# Editing a nanobody against a Brevundimonas TonB family protein

Target, a TonB family protein from Brevundimonas sp.: MREPPRASLIRNPSWERQPTAEQMMRAYPGRALERGVAGSVALNCLVAADGVVSGCAVTGETPTGNGFGPAAQRLSRFFRVNPRTVDGAAEGSRVVINLRFVPPAE

Starting nanobody, numbered sequentially along the chain: EVKLVESGGGLVQPGGSLRLSCAASGSVSSLDKMGWYRQTPGKQRDLVADIIAPLLEIYGDSVKGRFTISRDNTKNTVYLQMNSLKPEDTAVYYCYGRDRSGNDYWGQGTQVTVSS

The predicted pose of the binder on its target:
């Protein structure tokens, strides 16, 4: 019998790749950045074969209406989960990403 | 080359708080990411929190809302404020850094024990 894909949730990933500072700056919602507004987003994403995440759903966004959810989704392409997480292959799992956007101090 | 030195670990009762510090020395201007991982025996190191070039903080799901990471660039020091501690937070906590060339740096670790 072929082992079926196990849907599992990686809550505390070990990241192989994360966004750079430049990618972050480009993704920060422009109006929120101009106004100095911080924001928190929780994402739930599918892990692909190479550890890259996709299909991220926004499961939390605070504050709403400032573009943080979509910004976090755009950043998601720069994340890669270490393939050795959660008892071996990470492919087919979902991963939680808890992000907080922080505006620069002057 | 970068050296990372942790401090602030110890024994605390459930519900208590601790503040960890990690001082970076050496070629510190090359670091674009610093943070904390933790490990219990027999398990992988798990992300606790990290800061990417003070525009983004990333938190492990088990600590979100209870722990806060911050960085003092004038002292090249990253902090982890740990509140509402639980027995499952018991672990060795490692400071972590990455430079722009992709080199990883790890501290020696500090023990945090949450027990009554």
């Amino acid at each position: 019998m072929r082992e079926p894909p196990r849907a599992s949730l990686i809550r505390n990933p070990s990241w192989e790749r994360q966004p750079t500072a430049e990618q972050m700056m480009r993704a920060y919602p422009g109006r929120a950045l101009e106004r100095g507004v911080a924001g928190s987003v929780a994402l739930n994403c599918l892990v692909a074969a190479d550890g890259v995440v996709s299909g991220c759903a926004v499961t939390g966004e605070t504050p709403t209406g400032n573009g943080f959810g979509p910004a976090a989704q755009r950043l998601s392409r720069f994340f890669r989960v270490n393939p050795r997480t959660v008892d071996g292959a990470a492919e087919g799992s979902r991963v939680v990403i808890n992000l907080r956007f922080v505006p620069p101090a002057e | 080359e970068v050296k990372l030195v942790e401090s602030g670990g110890g024994l605390v009762q459930p519900g208590g708080s601790l503040r960890l510090s990690c001082a970076a020395s050496g070629s510190v201007s090359s670091l674009d990411k610093m943070g904390w991982y933790r490990q219990t025996p027999g398990k992988q190191r798990d992300l606790v929190a990290d800061i990417i070039a003070p525009l983004l903080e990333i938190y492990g799901d088990s600590v979100k809302g209870r722990f806060t990471i911050s960085r003092d660039n004038t002292k090249n020091t990253v902090y982890l404020q740990m509140n509402s501690l639980k027995p499952e937070d018991t672990a060795v906590y490692y400071c972590y850094g990455r430079d722009r060339s992709g080199n990883d740096y790890w501290g020696q670790g500090t023990q945090v024990t949450v027990s009554s």

All structures and changes in binding here are computed predictions, not measurements.

## 1. L56→I/Y59→G

The first candidate, L56→I/Y59→G, was predicted to weaken binding severely. In the starting nanobody's CDR2, L56 had rested against target M24 and L99, while the backbone of Y59 hydrogen-bonded to target N98. The candidate could not be placed reliably on the target, and this result could not separate the two edits.

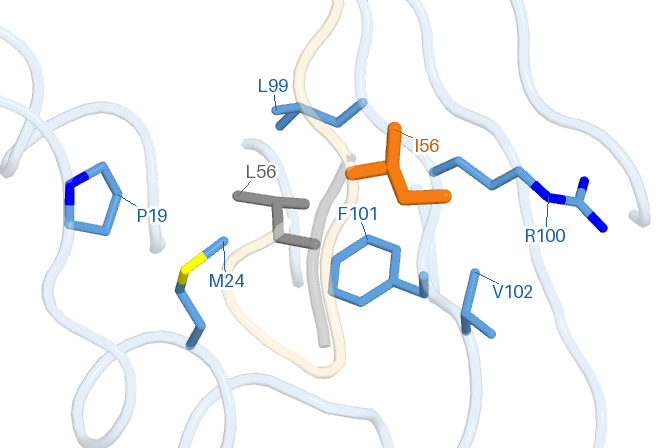
L56→I near target M24, L99 and F101, with the old side chain gray, the new one orange and target residues blue. Throughout, dashed lines are the polar contacts of just the one model drawn; the description keeps to bonds found in a majority of the models.

## 2. K33→N

K33→N in CDR1 was predicted to strengthen binding. Lysine had hydrogen-bonded to target Q18, whereas asparagine only grazed it. Elsewhere, nanobody Y37 gained a hydrogen bond to the target W15 backbone, L55 reached target P103, and I58 lost contact with target Q18. Removing a long, charged side chain may have let the surfaces settle together better. This became the working design.

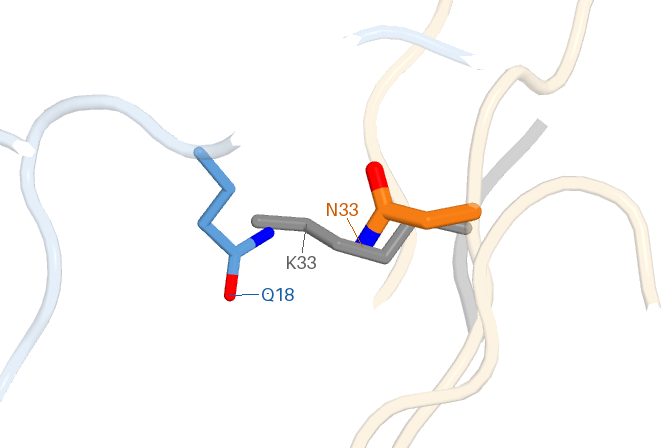
K33→N beside target Q18.

## 3. G102→L

With G102→L in CDR3, predicted binding was essentially unchanged. Glycine had made no lasting target contact, and leucine merely brushed target R17, probably too lightly to bury much surface. Nanobody Q44 gained a hydrogen bond to the target V86 backbone, while L55 lost target P103. The edit was not kept.

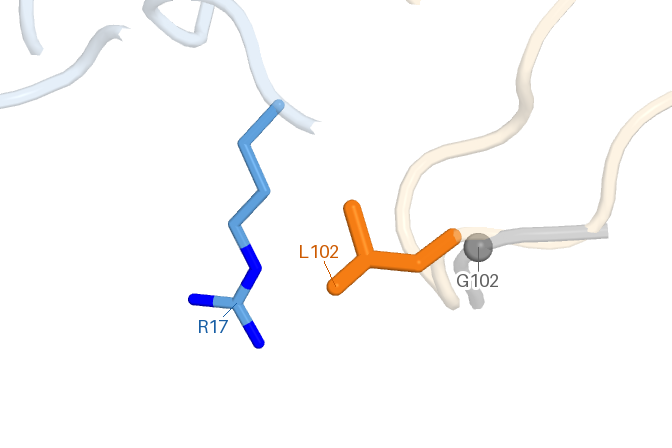
G102→L beside target R17.

## 4. E57→P/Y59→H

A large loss of binding was predicted for E57→P/Y59→H, and the pair was dropped. No trustworthy bound structure emerged. In the working design, these CDR2 residues paired backbone to backbone with target R100 and N98, and E57 also formed a salt bridge with that arginine. Proline lacks both a charge and a backbone NH, making it a plausible culprit, though histidine could also have contributed.

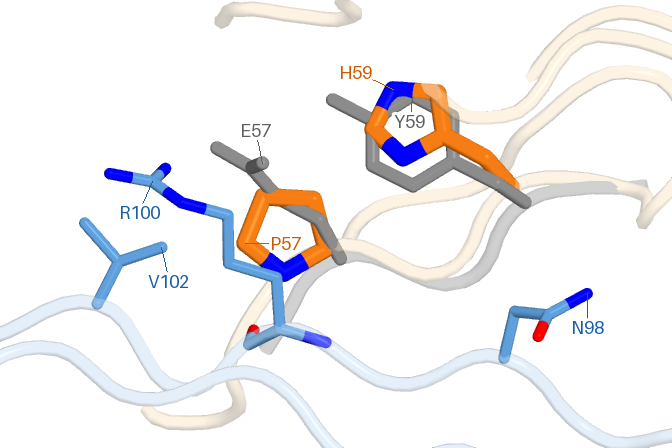
E57→P/Y59→H laid onto the working design's pose, with target N98, R100 and V102.

## 5. V28→I

V28→I was predicted to leave binding about where it was. Neither side chain at this CDR1 position made steady contact with the target, so the extra carbon presumably had nothing to add. Valine stayed.

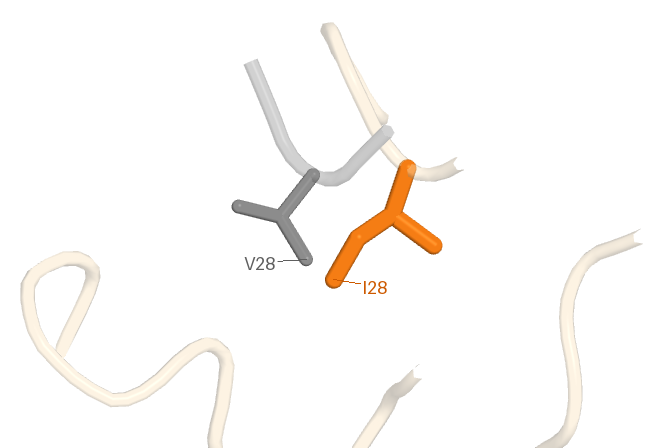
V28→I, with no target residue close enough to draw.

## 6. D32→L/L55→Y

D32→L/L55→Y made no appreciable difference to predicted binding and was set aside. In CDR1, D32 had skimmed target P19, T20 and A21, and leucine lost those light contacts. In CDR2, Y55 kept leucine's packing against target M24, M25 and P104 and its backbone bond to target V102, while trading target P103 for A21. That patch apparently had room for an aromatic ring.

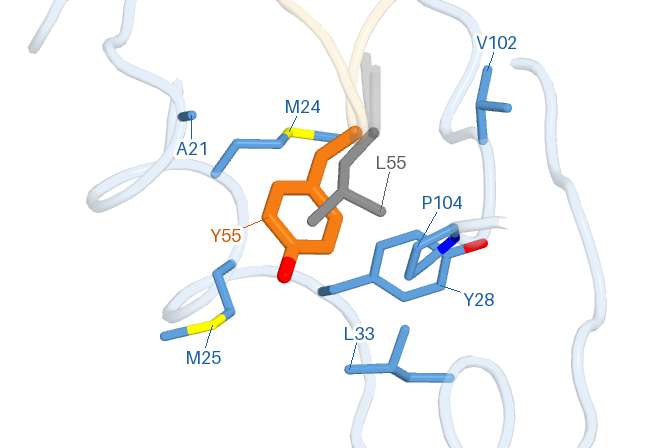
L55→Y among target A21, M24, M25, V102 and P104.

## 7. L55→H/L56→Y

The prediction for L55→H/L56→Y was again no real change in binding. H55 held on to target M24, M25 and the V102 backbone but lost target P103 and P104. Y56 still lay against target M24 and L99, gave up F101, and added packing and a hydrogen bond to target P19, the latter through the target's backbone. Gains and losses may have cancelled, and both leucines stayed.

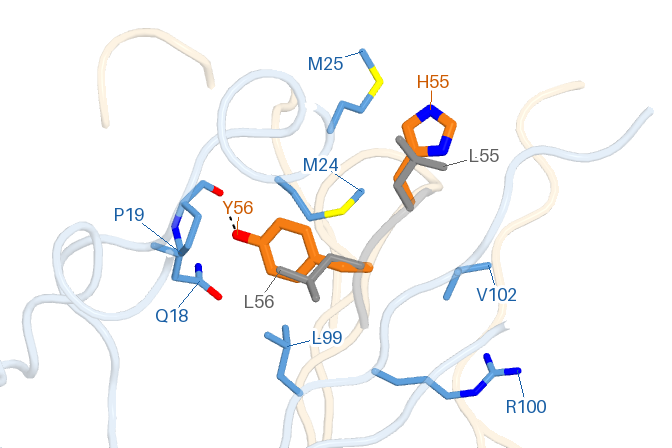
L55→H/L56→Y near target P19, M24, M25 and L99.

## 8. N33→S

N33→S was predicted to be neutral for binding. Serine, like asparagine, made only glancing contact with target Q18. This suggested that the earlier gain came from removing lysine more than from anything particular to asparagine, which remained in the working design.

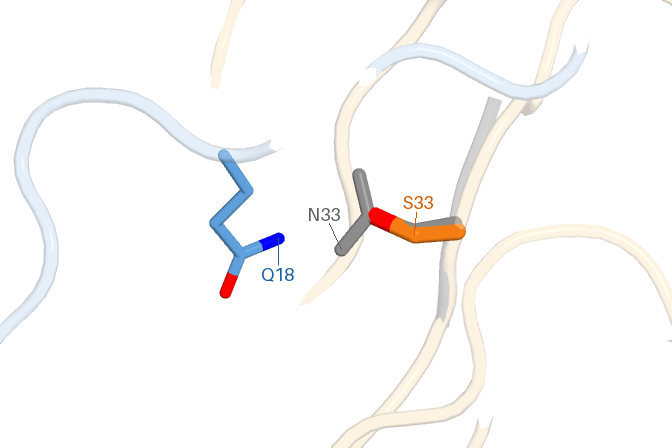
N33→S beside target Q18.

## 9. D32→L/L55→A

D32→L/L55→A was predicted to weaken binding and was discarded. L32 again made no steady contact. A55 retained target M24, P104 and the backbone bond to V102, but was out of reach of target M25 and P103. Since D32→L had been tolerated alongside Y55, the likelier cause was alanine covering too little of this hydrophobic patch.

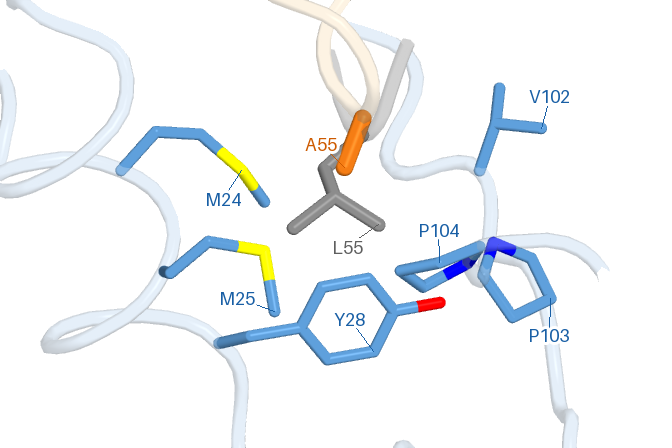
L55→A near target M24, M25, P103 and P104.

## 10. L56→N

On its own, L56→N was predicted to weaken binding sharply. Leucine had nestled among target M24, L99 and F101. Asparagine lost the phenylalanine, and neighboring nanobody L55 lost target M24. A new hydrogen bond to the target R100 backbone did not compensate, probably because burying an amide among nonpolar side chains is costly. Leucine was retained.

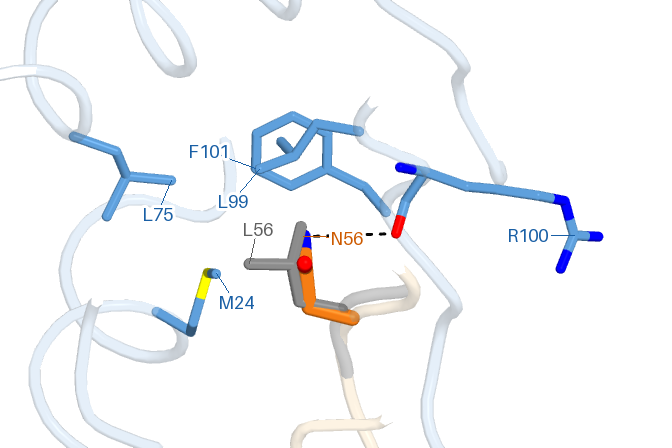
L56→N among target M24, L99, R100 and F101.

## 11. E57→F/R98→N

Binding was predicted to be far weaker with E57→F/R98→N, so neither edit was kept. F57 preserved the backbone pairing with target R100 and contact with target V102, but could not form the salt bridge. In CDR3, replacing R98 removed a hydrogen bond to the target E16 backbone. Framework L47 also lost its backbone bond to target P13. Any of these losses could have mattered.

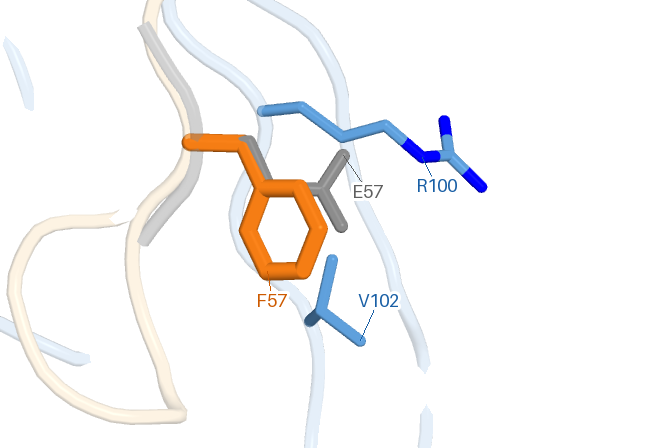
E57→F beside target R100 and V102.

## 12. I52→L

I52→L had little effect on predicted binding. The CDR2 side chain exchanged contact with target P19 for Q18 and F79, and nearby nanobody residues picked up packing, including A53 against target M24. Either aliphatic shape seemed to fit, and isoleucine stayed.

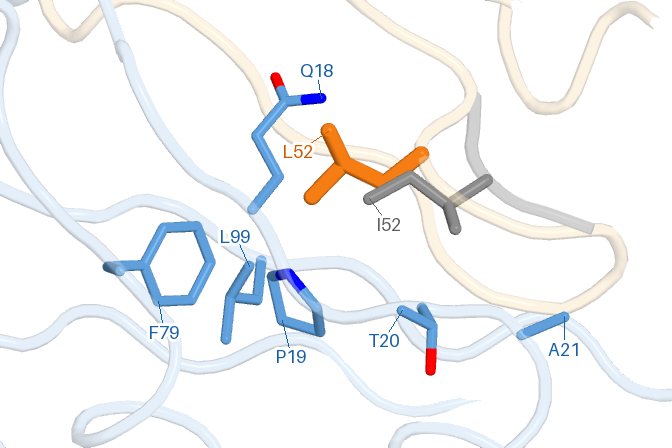
I52→L near target Q18, P19 and F79.

## 13. Y59→G

Y59→G alone was predicted to weaken binding greatly and was rejected. Glycine kept the main-chain pairing with target N98 but lost the additional hydrogen bond to it, and nanobody I58 slipped off target L99. Tyrosine had bonded through its backbone, so its ring may have served to brace a strand that glycine left too flexible. This edit could by itself have accounted for the first candidate's result.

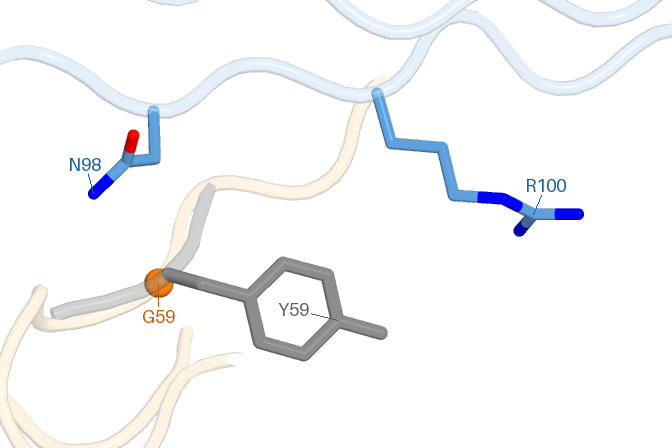
Y59→G beside target N98 and R100.

## 14. I52→L/L56→I

Weaker binding was predicted for I52→L/L56→I, leaving the working design unchanged. L52 touched target Q18, M24 and F79. I56 kept target M24 and F101 but lost L99, and nanobody L55 lost target M24. As I52→L alone had been neutral, the cost pointed to L56→I, at least in this combination. Isoleucine branches closer to the backbone and may have fitted the site less well.

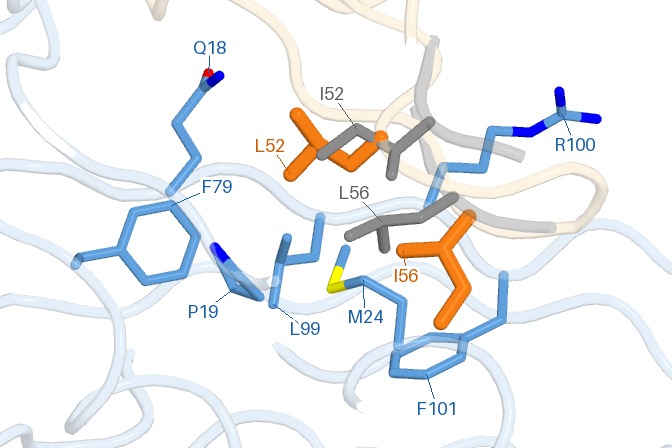
I52→L/L56→I near target Q18, M24, F79, L99 and F101.

## 15. I58→K

I58→K in CDR2 was predicted to weaken binding and was not adopted. Lysine kept isoleucine's contacts with target F79 and L99, reached target W15 and Q18, and hydrogen-bonded to the latter. However, nanobody L47 lost its backbone bond to target P13. The added contacts probably could not repay the cost of bringing a charge into such hydrophobic surroundings.

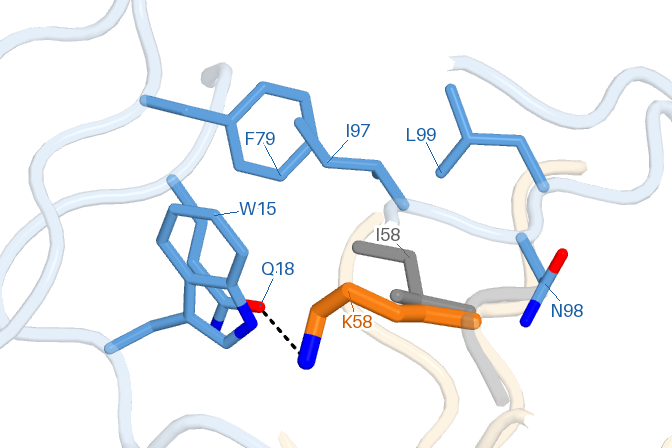
I58→K among target W15, Q18, F79 and L99.

## 16. D50→E/P54→T

The CDR2 pair D50→E/P54→T was predicted to strengthen binding. The longer glutamate kept the hydrogen bond to target Q18 and also packed against it. Threonine, like proline, scarcely reached target V102. Nanobody R98 gained a hydrogen bond to target Q18, while Y37 lost its bond to the target W15 backbone. A closer fit around the glutamine or a less constrained loop could have helped, but neither edit was isolated. Both entered the working design.

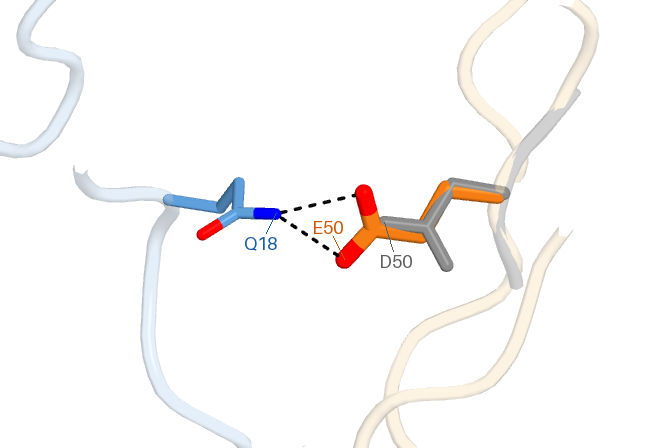
D50→E beside target Q18.

## 17. T54→L

Predicted binding held steady with T54→L. Leucine was as marginal to target V102 as threonine had been, suggesting that this side chain's identity mattered little to the contact surface. Threonine was kept.

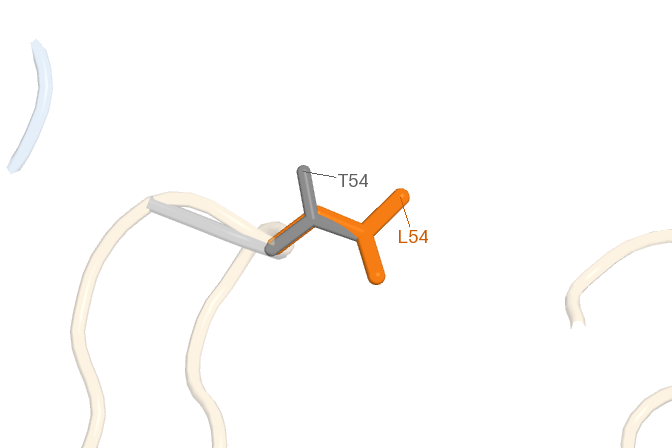
T54→L, with no target residue close enough to draw.

## 18. E50→D/D104→E

E50→D/D104→E was predicted neither to strengthen nor to weaken binding noticeably, and was not carried forward. D50 still hydrogen-bonded to target Q18 but no longer packed against it, and CDR3 position 104 had no steady contact with either residue. Nanobody Y37 gained contacts with target S14 and W15, while D32, Q44 and R45 lost some of theirs. The result cast doubt on crediting glutamate alone for the previous gain.

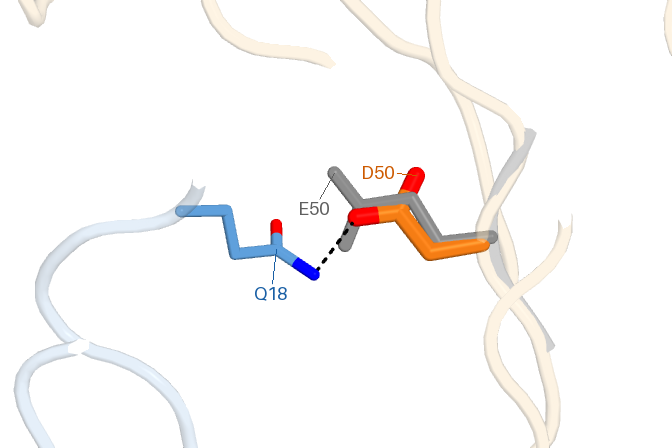
E50→D beside target Q18.

## The final design

The best design overall carried K33→N/D50→E/P54→T and was predicted to bind more strongly than the starting nanobody, with a confidently modelled interface.

Final sequence: EVKLVESGGGLVQPGGSLRLSCAASGSVSSLDNMGWYRQTPGKQRDLVAEIIATLLEIYGDSVKGRFTISRDNTKNTVYLQMNSLKPEDTAVYYCYGRDRSGNDYWGQGTQVTVSS

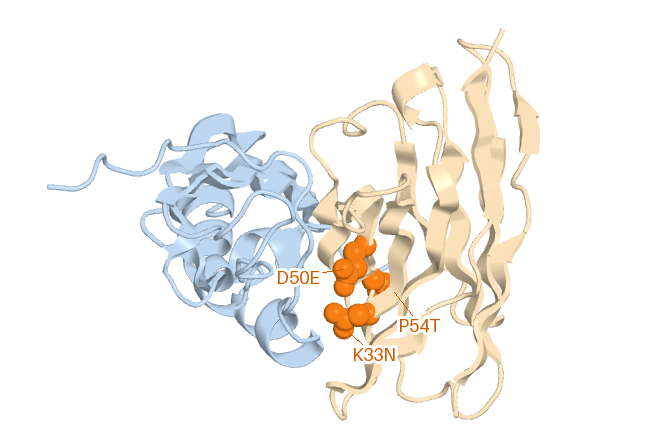
The final complex, with the target pale blue, the nanobody pale orange and side chains that differ from the start as orange spheres.

## What this target wants from a binder

The predictions favored an intact CDR2 strand, with nanobody E57 and Y59 paired to target R100 and N98. Glycine at 59 was very costly, as were both pairs of edits that replaced E57, so its backbone NH and salt bridge looked worth preserving.

Beside that strand, they favored hydrophobic side chains of the right shape: leucine at nanobody 56 against target M24, L99 and F101, and isoleucine at 58 against target F79 and L99. Tyrosine at 56 was tolerated in a pair, but asparagine and probably isoleucine there, and lysine at 58, were best avoided. Position 55 seemed to need bulk, with leucine, tyrosine or histidine preferred to alanine.

Around target Q18, the models favored a small, uncharged polar residue over lysine at nanobody 33, and accepted either acid at 50, with Y37 and R98 also bonding to the glutamine in the final design. Framework residues 44–47, D61, S62 and K64 completed the interface but went untested. Single edits at peripheral nanobody positions 28, 54 and 102 offered no predicted gain.